The surface we are looking at belongs to a GIY-YIG nuclease family protein from unclassified Colwelliaceae. Our binder, a nanobody, covers a short stretch of strand and the helices and loops near the target's C terminus, where two acidic side chains sit beside leucines and aromatic rings.

Here is the target: MINCAVYILTNKKHGTLYIGATRDLPRRIDQHHLQAIDCFTSKYNLRTLVYYQLCDHFYVALTREKQLKNWRRQWKINLIEEDNPDWLDLSSHFA

And here is the starting nanobody: QVQLQESGGGTVQPGGSLKLSCSAAPEISSSIRTMGWFRQAPGQEREFVAGIILRLLFTYYADSVKGRFTISRDNAMNAVYLQMNSVKAEDTAVYYCAARKSVLKSRTESEYDYWGQGTQVTVSS

Structure prediction before any mutation:
């Protein structure tokens, strides 16, 4: 429950954005770093975690994922930059 | 010119509970992204207790308090709390609230930008 999340990966500041949802964010980020779970993120080296939102329940994360996937690119950039203006890799939160 | 203000310190029996609060002055509220608690017992160095990434709701703890203490924040994101349960004599210390501008977590005292004055917690039978 406390690990359920919607998240955004990128390859560089203002780069390609990938939005996902998971029941276990730390494990999912490890899988992306090993390039084990998605050809798109592997192909474009999408490994930098620049945003996440922890959710009490997985269905909340799924709903939010759908919403964010429909957002304009600039709105997603604004969301990232509210808390992470320098696009720092937040995966260190789980190390 | 107090930027962080702690409250809620006092005396508690071993095994008991106490809740500490910290509020951030409006002048720094928009710039801080991480808040945490440190503590210092007499004759000891100040040590990390707990931290929270305010808008991401990620929490992290020193091993010595994990499972007993909980850090949280209010809905307005102007205050954080440290719920201390199952307290032990070794928890006796001055507790300091601290805050960072960075969204990256840290357990390192020198990486925190703002500090409170401290509040005494005494665990005694």
């Amino acid at each position: 429950m406390i690990n359920c999340a919607v998240y955004i990966l990128t390859n560089k500041k203002h780069g390609t954005l990938y939005i996902g949802a998971t029941r276990d964010l730390p494990r999912r980020i490890d899988q992306h770093h090993l390039q084990a779970i998605d050809c798109f993120t592997s192909k474009y080296n999408l490994r930098t975690l620049v945003y996440y939102q922890l959710c009490d329940h997985f269905y909340v994360a799924l709903t939010r994922e759908k919403q964010l996937k429909n957002w304009r690119r600039q709105w997603k950039i604004n969301l990232i930059e509210e808390d992470n203006p320098d696009w720092l890799d937040l995966s260190s939160h789980f190390a | 010119q107090v930027q962080l203000q702690e409250s809620g310190g006092g005396t508690v029996q071993p095994g008991g509970s106490l809740k500490l609060s910290c509020s951030a002055a409006p002048e720094i509220s928009s710039s801080i992204r991480t808040m945490g608690w440190f503590r210092q017992a007499p004759g000891q160095e100040r040590e990390f207790v707990a931290g929270i990434i305010l808008r991401l709701l990620f929490t992290y703890y020193a091993d010595s308090v994990k499972g007993r203490f909980t850090i949280s924040r209010d809905n307005a994101m102007n205050a954080v709390y440290l719920q201390m349960n199952s307290v032990k004599a070794e928890d006796t210390a001055v507790y300091y609230c601290a805050a960072r501008k960075s969204v990256l977590k840290s357990r390192t005292e020198s990486e925190y930008d703002y500090w409170g004055q401290g509040t005494q917690v005494t665990v005694s039978s």

Numbering is sequential along each chain, with no antibody scheme. Every structure and binding effect I describe is computed, and none is measured in the laboratory.

At the start, the nanobody's Arg33 in CDR1 and Arg55 in CDR2 meet the target's Glu82 and Asp83, while CDR2 and CDR3 converge on the target's His93. Each design mutates the best nanobody so far, which I call the parent.

We begin with F58S+V103K+L104F+K105H. In CDR2, Phe58 rests on target His93 and Phe94. In CDR3, Val103 touches target Asn84 and Leu90, Leu104 touches target Leu88, and Lys105 hydrogen-bonds to the target backbone at His93 and Ala95. With these mutations in place, predicted engagement is far worse than the parent's. No reliable pose emerges, perhaps because serine and lysine replace hydrophobic packing.

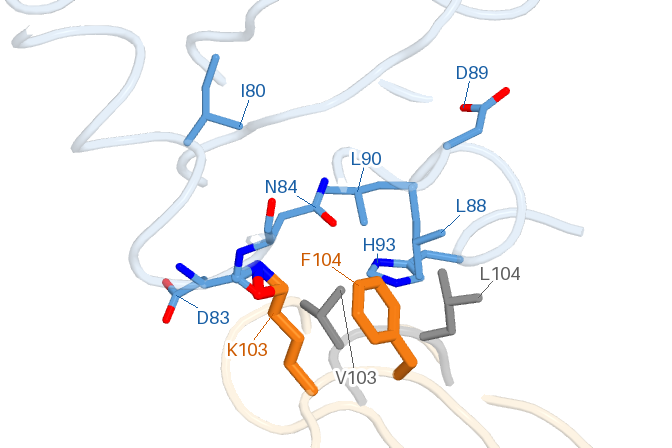
L104F and V103K, old side chains gray and new ones orange, with target Asn84, Leu88 and Leu90 in blue. The close-ups each come from a single predicted structure, whose polar contacts are dashed; only those that persist from model to model count as bonds in the text.

Next, T34I changes a CDR1 threonine with no stable target contact. As far as predicted binding goes, it is detrimental. Isoleucine makes no stable contact either, and its neighbour Arg33 gains a salt bridge to target Asp83, so the contacts don't explain the loss.

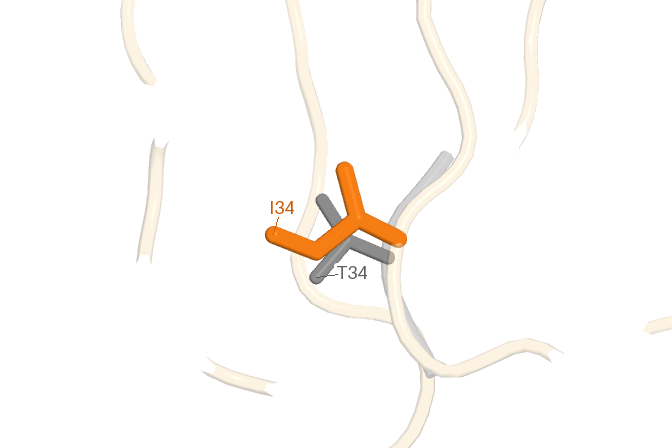
T34I, with no target residue near enough to draw.

Now take I53T+L57S+F58Y+S102K. The nanobody's Ile53 and Phe58 lean on target His93, while its Leu57 and Ser102 graze target Leu54 and Leu88, respectively. The computed effect on binding, judged against the parent, is a large reduction. The pose becomes uncertain, possibly because the pair against that histidine turns more polar.

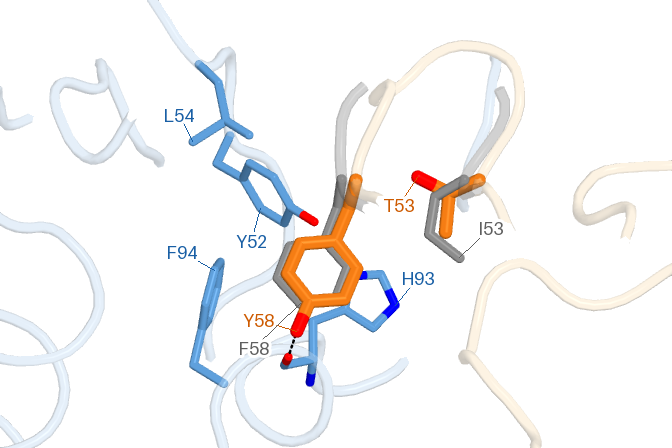
F58Y and I53T near target Tyr52, His93 and Phe94.

In L56M+R107K, the leucine sits against target Tyr52, and the arginine has no regular partner. The verdict from the prediction is that this pair seems not to matter for binding. The flexible Met56 also reaches target Leu90, and the nanobody's Arg33 trades its hydrogen bond to the backbone of target Asp83 for a salt bridge, with no evident net gain. We keep the parent.

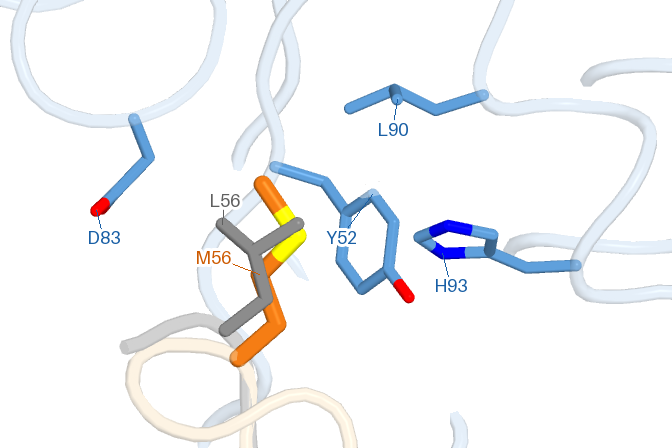
L56M near target Tyr52 and Leu90.

Consider R33K+V103G. The nanobody's Arg33 hydrogen-bonds to the target backbone at Glu82 and Asp83, and its Val103 nestles against target Asn84 and Leu90. With both mutations in place, the target is predicted to be held far less well. Placement is unreliable. Lysine lacks arginine's broad hydrogen-bonding group and glycine has no side chain to pack, so either could be responsible.

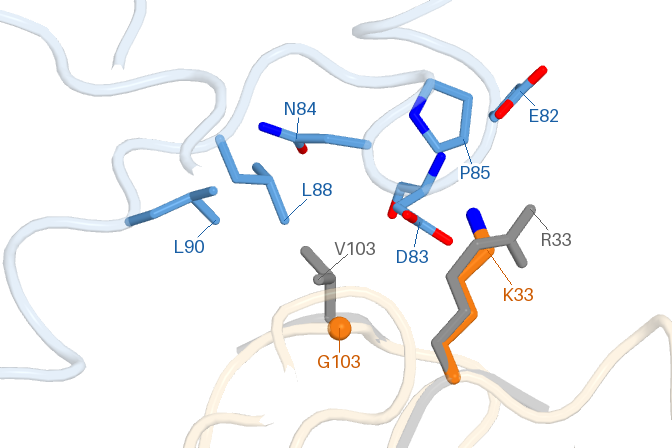
R33K and V103G, overlaid on the parent's pose, near target Glu82, Asp83 and Leu90.

R33E+R55N+L57Y+V103G changes those same two residues, plus Arg55, which forms salt bridges with target Glu82 and Asp83, and Leu57, which brushes target Leu54. For modelled binding, the combination is strongly detrimental. No convincing complex forms, plausibly because two positive charges vanish and a negative one now faces the acidic pair.

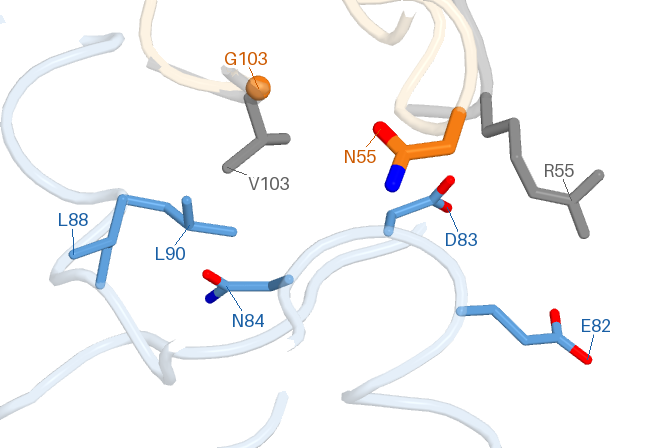
V103G and R55N, overlaid on the parent's pose, near target Glu82, Asp83 and Asn84.

E109P replaces a CDR3 glutamate that has no lasting contact with the target. Its predicted effect on binding is neutral, and the parent stays. Proline finds no partner either, and the loop apparently tolerates its stiffness here.

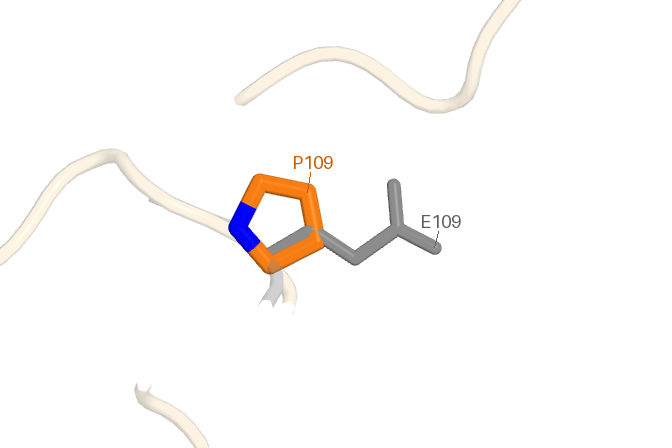
E109P, with no target residue in drawing range.

In T34I+V103P+S106A+R107K, only the valine has steady contacts, including a hydrogen bond from its backbone to target His93. The comment on this design is that it seems to hurt predicted binding. Its pose is too doubtful to read. Proline may disturb that backbone bond, but T34I is already unfavorable alone in this parent.

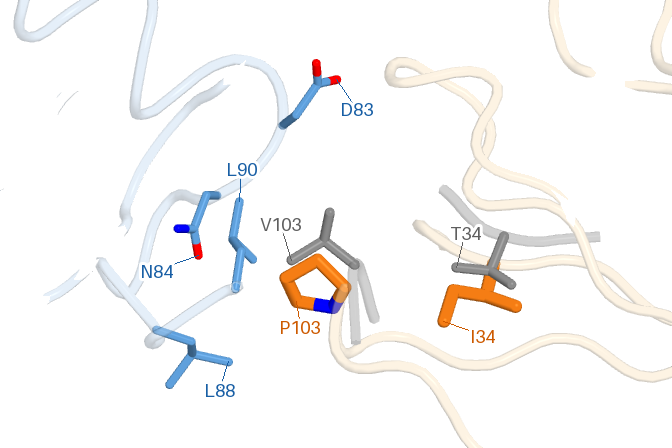
V103P and T34I, with target Asn84, Leu88 and Leu90.

Now I53V+L56M+L57G+S102R. The nanobody's Ile53 and Leu56 touch target His93 and Tyr52, respectively, while its Leu57 and Ser102 skim target Leu54 and Leu88. With these mutations in place, predicted engagement is better, and this design becomes the parent.

The nanobody's Val53 keeps the histidine contact, Gly57 still only skims, and Arg102 has no steady partner. Its Met56 packs against target Tyr51, Tyr52 and Leu90 and forms a backbone-to-backbone hydrogen bond with target Leu54. Its Arg33 again swaps a hydrogen bond for a salt bridge at target Asp83. Since methionine brings no gain in L56M+R107K, perhaps glycine lets the loop settle against the strand, but no single mutation can take the credit.

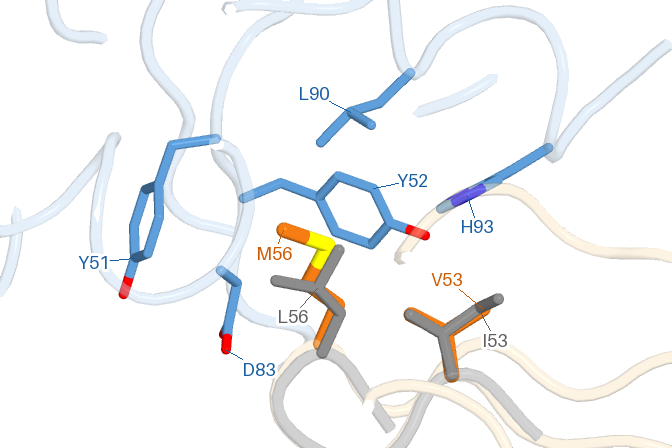
L56M and I53V near target Tyr51, Tyr52, Leu90 and His93.

F58Y adds a hydroxyl to a ring that now lies against target Tyr52, His93 and Phe94. As far as computed binding goes, this is detrimental. Tyrosine keeps those contacts and even hydrogen-bonds to the backbone of target His93. That bond may not repay the cost of taking the hydroxyl out of water.

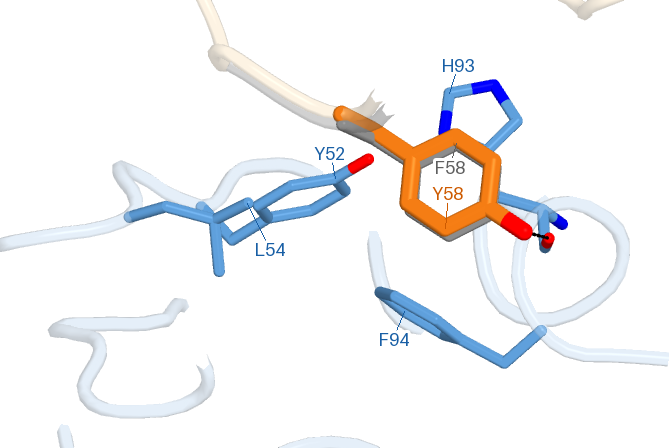
F58Y beside target Tyr52, His93 and Phe94.

V53A+G57F+F58I+L104R changes that same ring, along with the valine on target His93, the glycine near target Leu54 and the leucine on target Leu88. The expected effect on binding is a large reduction. The nanobody has no clear placement. Smaller side chains around the histidine and a charge against the target's leucine could both spoil packing.

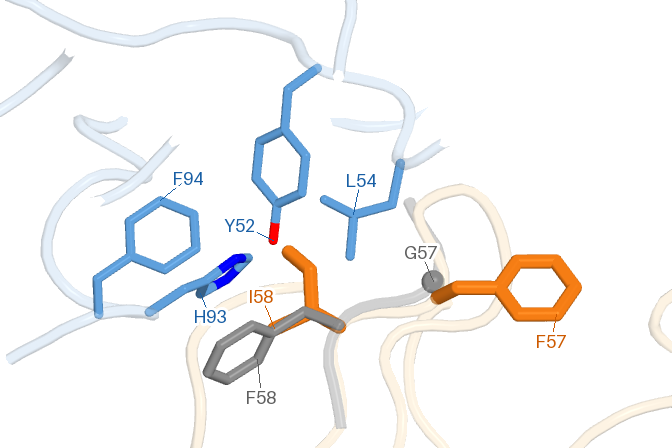
F58I and G57F, overlaid on the parent's pose, near target Tyr52, Leu54 and Phe94.

With V53R+G57F+L104F+K105R, we alter the valine and lysine touching target His93, the glycine by target Leu54 and the leucine against target Leu88. In the prediction, this set seems to hurt binding badly. There is no trustworthy pose, and since every replacement is larger, crowding is a reasonable guess.

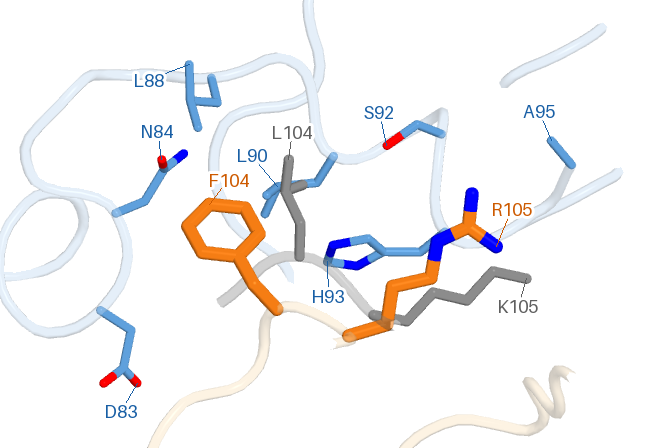
L104F and K105R near target Leu88, His93 and Ala95.

T34I now comes up in the current parent, where the threonine still lacks a stable target contact. With it in place, the target is predicted to be engaged better, so we carry it forward. Isoleucine again makes no stable contact, which leaves the reversal unexplained. It may act indirectly, in a way that depends on the surrounding loops.

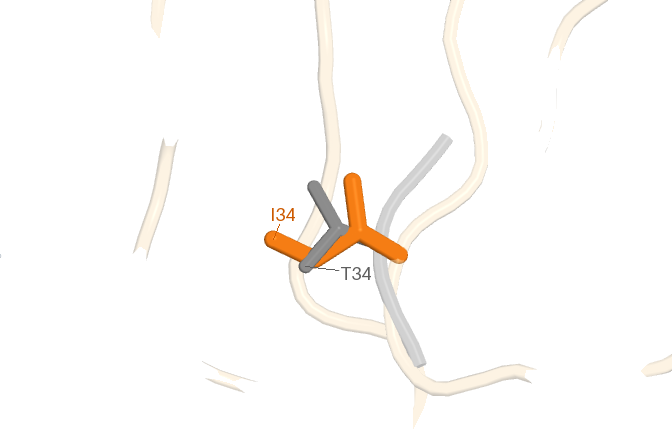
T34I, with no target residue close enough to show.

K105Y replaces the lysine that lies along target His93 and hydrogen-bonds to the target backbone at His93 and Ala95. For predicted binding, it is severely detrimental. Tyrosine still touches the histidine but loses the hydrogen bonds, suggesting that lysine's charged tip supplies something packing alone cannot.

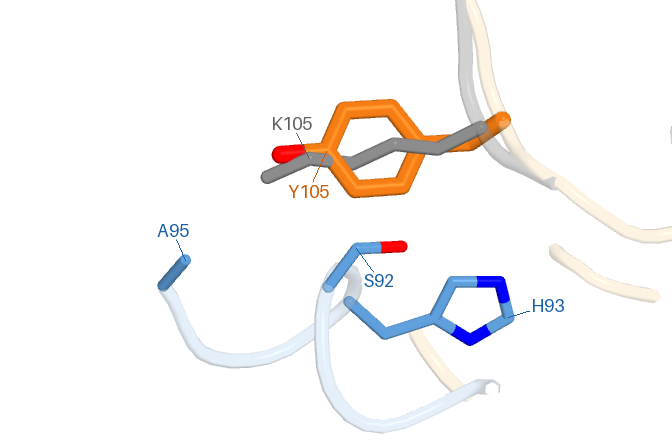
K105Y beside target Ser92, His93 and Ala95.

T59I+T108R changes threonines in CDR2 and CDR3, neither in regular contact with the target. The computed effect on binding, judged against the parent, is an improvement, and both mutations are carried forward. Neither new residue gains a steady partner, so the contacts tell us neither why the pair helps nor which mutation matters.

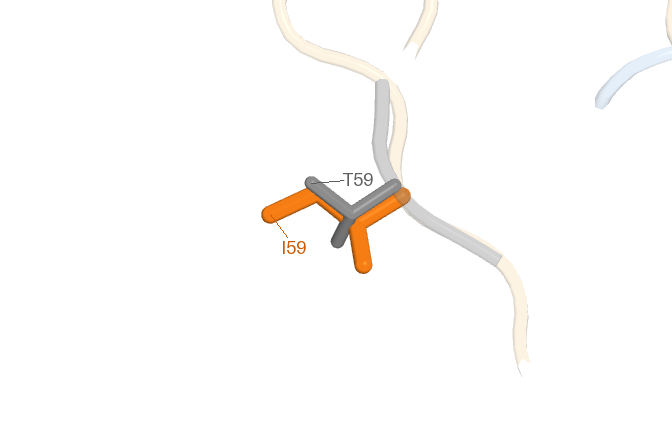
T59I, with no target residue near enough to appear.

Next is F58N+V103S+L104V+K105R. The phenylalanine meets the target's aromatic cluster, and the valine now touches target Asp83, Asn84 and Leu90. The leucine rests on target Leu88, and the lysine bonds to the backbone of target His93. The reading here is that modelled binding seems to suffer greatly. The pose is unresolved, plausibly because small polar residues replace hydrophobic ones in both loops.

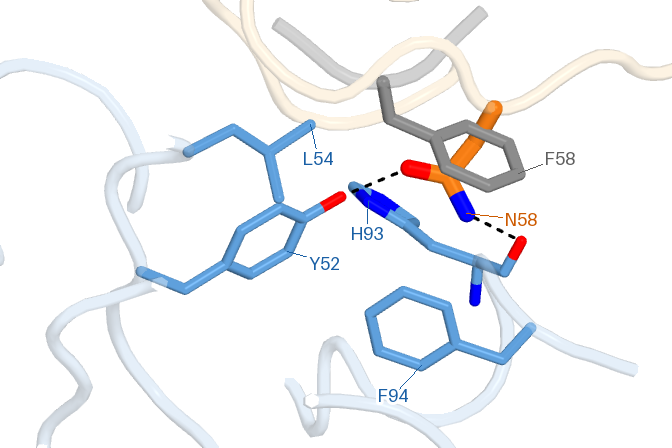
F58N near target Tyr52, His93 and Phe94.

R33L replaces the arginine that bonds to the backbone of target Glu82 and forms a salt bridge with target Asp83. With leucine in place, predicted engagement is far worse. This mutation alone leaves no dependable pose, probably because leucine offers the acidic patch neither a charge nor a side-chain hydrogen bond.

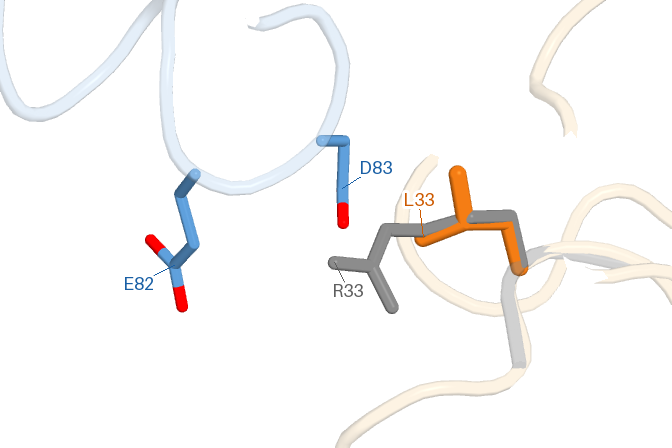
R33L, overlaid on the parent's pose, beside target Glu82 and Asp83.

R33K+V53H+R55Y+V103H changes both arginines facing target Glu82 and Asp83, and the valines on target His93 and Leu90. As far as expected binding goes, it is highly detrimental. The complex cannot be placed with confidence. Lost salt bridges and bulky rings at the valine sites may both contribute.

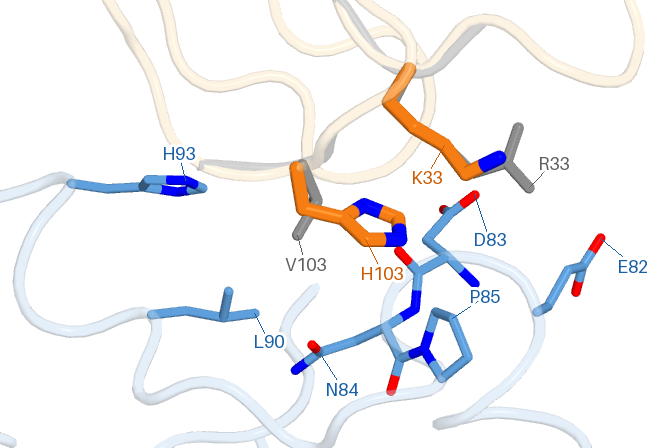
V103H and R33K, overlaid on the parent's pose, near target Glu82, Asp83 and Leu90.

V53I+I59T+R102S+V103I restores three starting residues and enlarges the valine against target Asp83, Asn84 and Leu90. The parent's Val53 touches target His93, its Ile59 has no steady partner, and its Arg102 grazes target Leu88. The predicted effect on binding is a large reduction. The nanobody's Ile53 still meets the histidine, while its Thr59 and Ser102 make no stable contact. Its Ile103 keeps the backbone hydrogen bond and target Leu90 but loses target Asp83 and Asn84. Isoleucine may fit poorly there, although the reversions could matter as much.

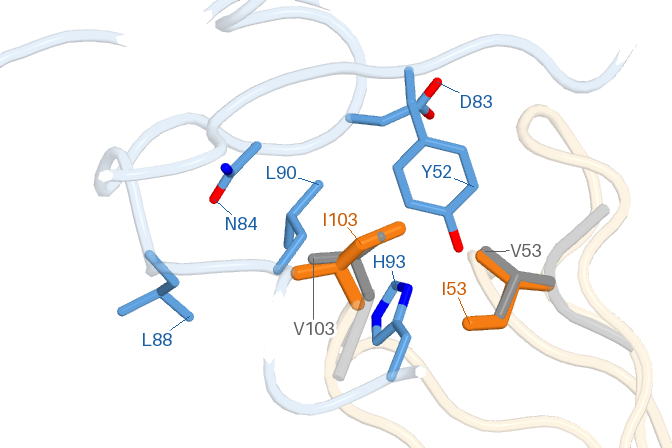
V103I and V53I near target Asp83, Asn84, Leu90 and His93.

The best design overall is therefore T34I+I53V+L56M+L57G+T59I+S102R+T108R, which has a confidently modelled interface and is predicted to bind far better than the start.

Here is its sequence: QVQLQESGGGTVQPGGSLKLSCSAAPEISSSIRIMGWFRQAPGQEREFVAGIVLRMGFIYYADSVKGRFTISRDNAMNAVYLQMNSVKAEDTAVYYCAARKRVLKSRRESEYDYWGQGTQVTVSS

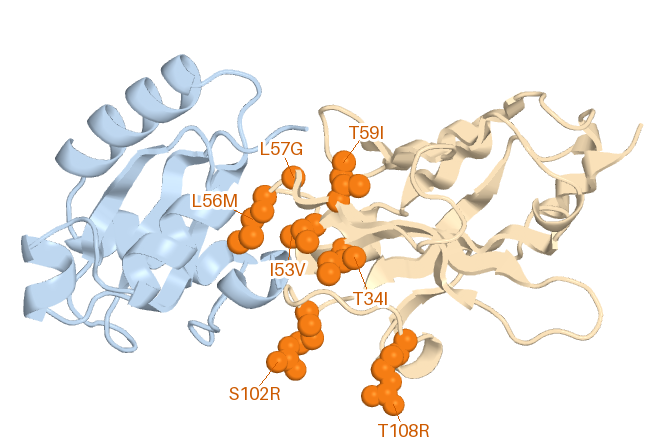
The whole final complex, target pale blue and nanobody pale orange, with side chains that differ from the start as orange spheres.

So what does this target want? The predictions favor arginines at nanobody positions 33 and 55, facing target Glu82 and Asp83, with the more direct evidence for position 33. Around target His93, they favor a small hydrophobic residue at nanobody position 53, phenylalanine at 58, and a lysine at 105 that reaches the target backbone. The best design also sets its Val103 against target Asn84 and Leu90, its Leu104 on target Leu88, and its Met56, followed by glycine, along the target strand, though these are only ever changed in combination.

Away from direct contact, the predictions favor the nanobody's Ile59 and Arg108 as a pair, and its Ile34 only once I53V+L56M+L57G+S102R is present. They argue against removing positive charge opposite the acidic patch, putting tyrosine at nanobody position 58 or 105, and replacing several hydrophobic contacts at once with polar or bulkier side chains.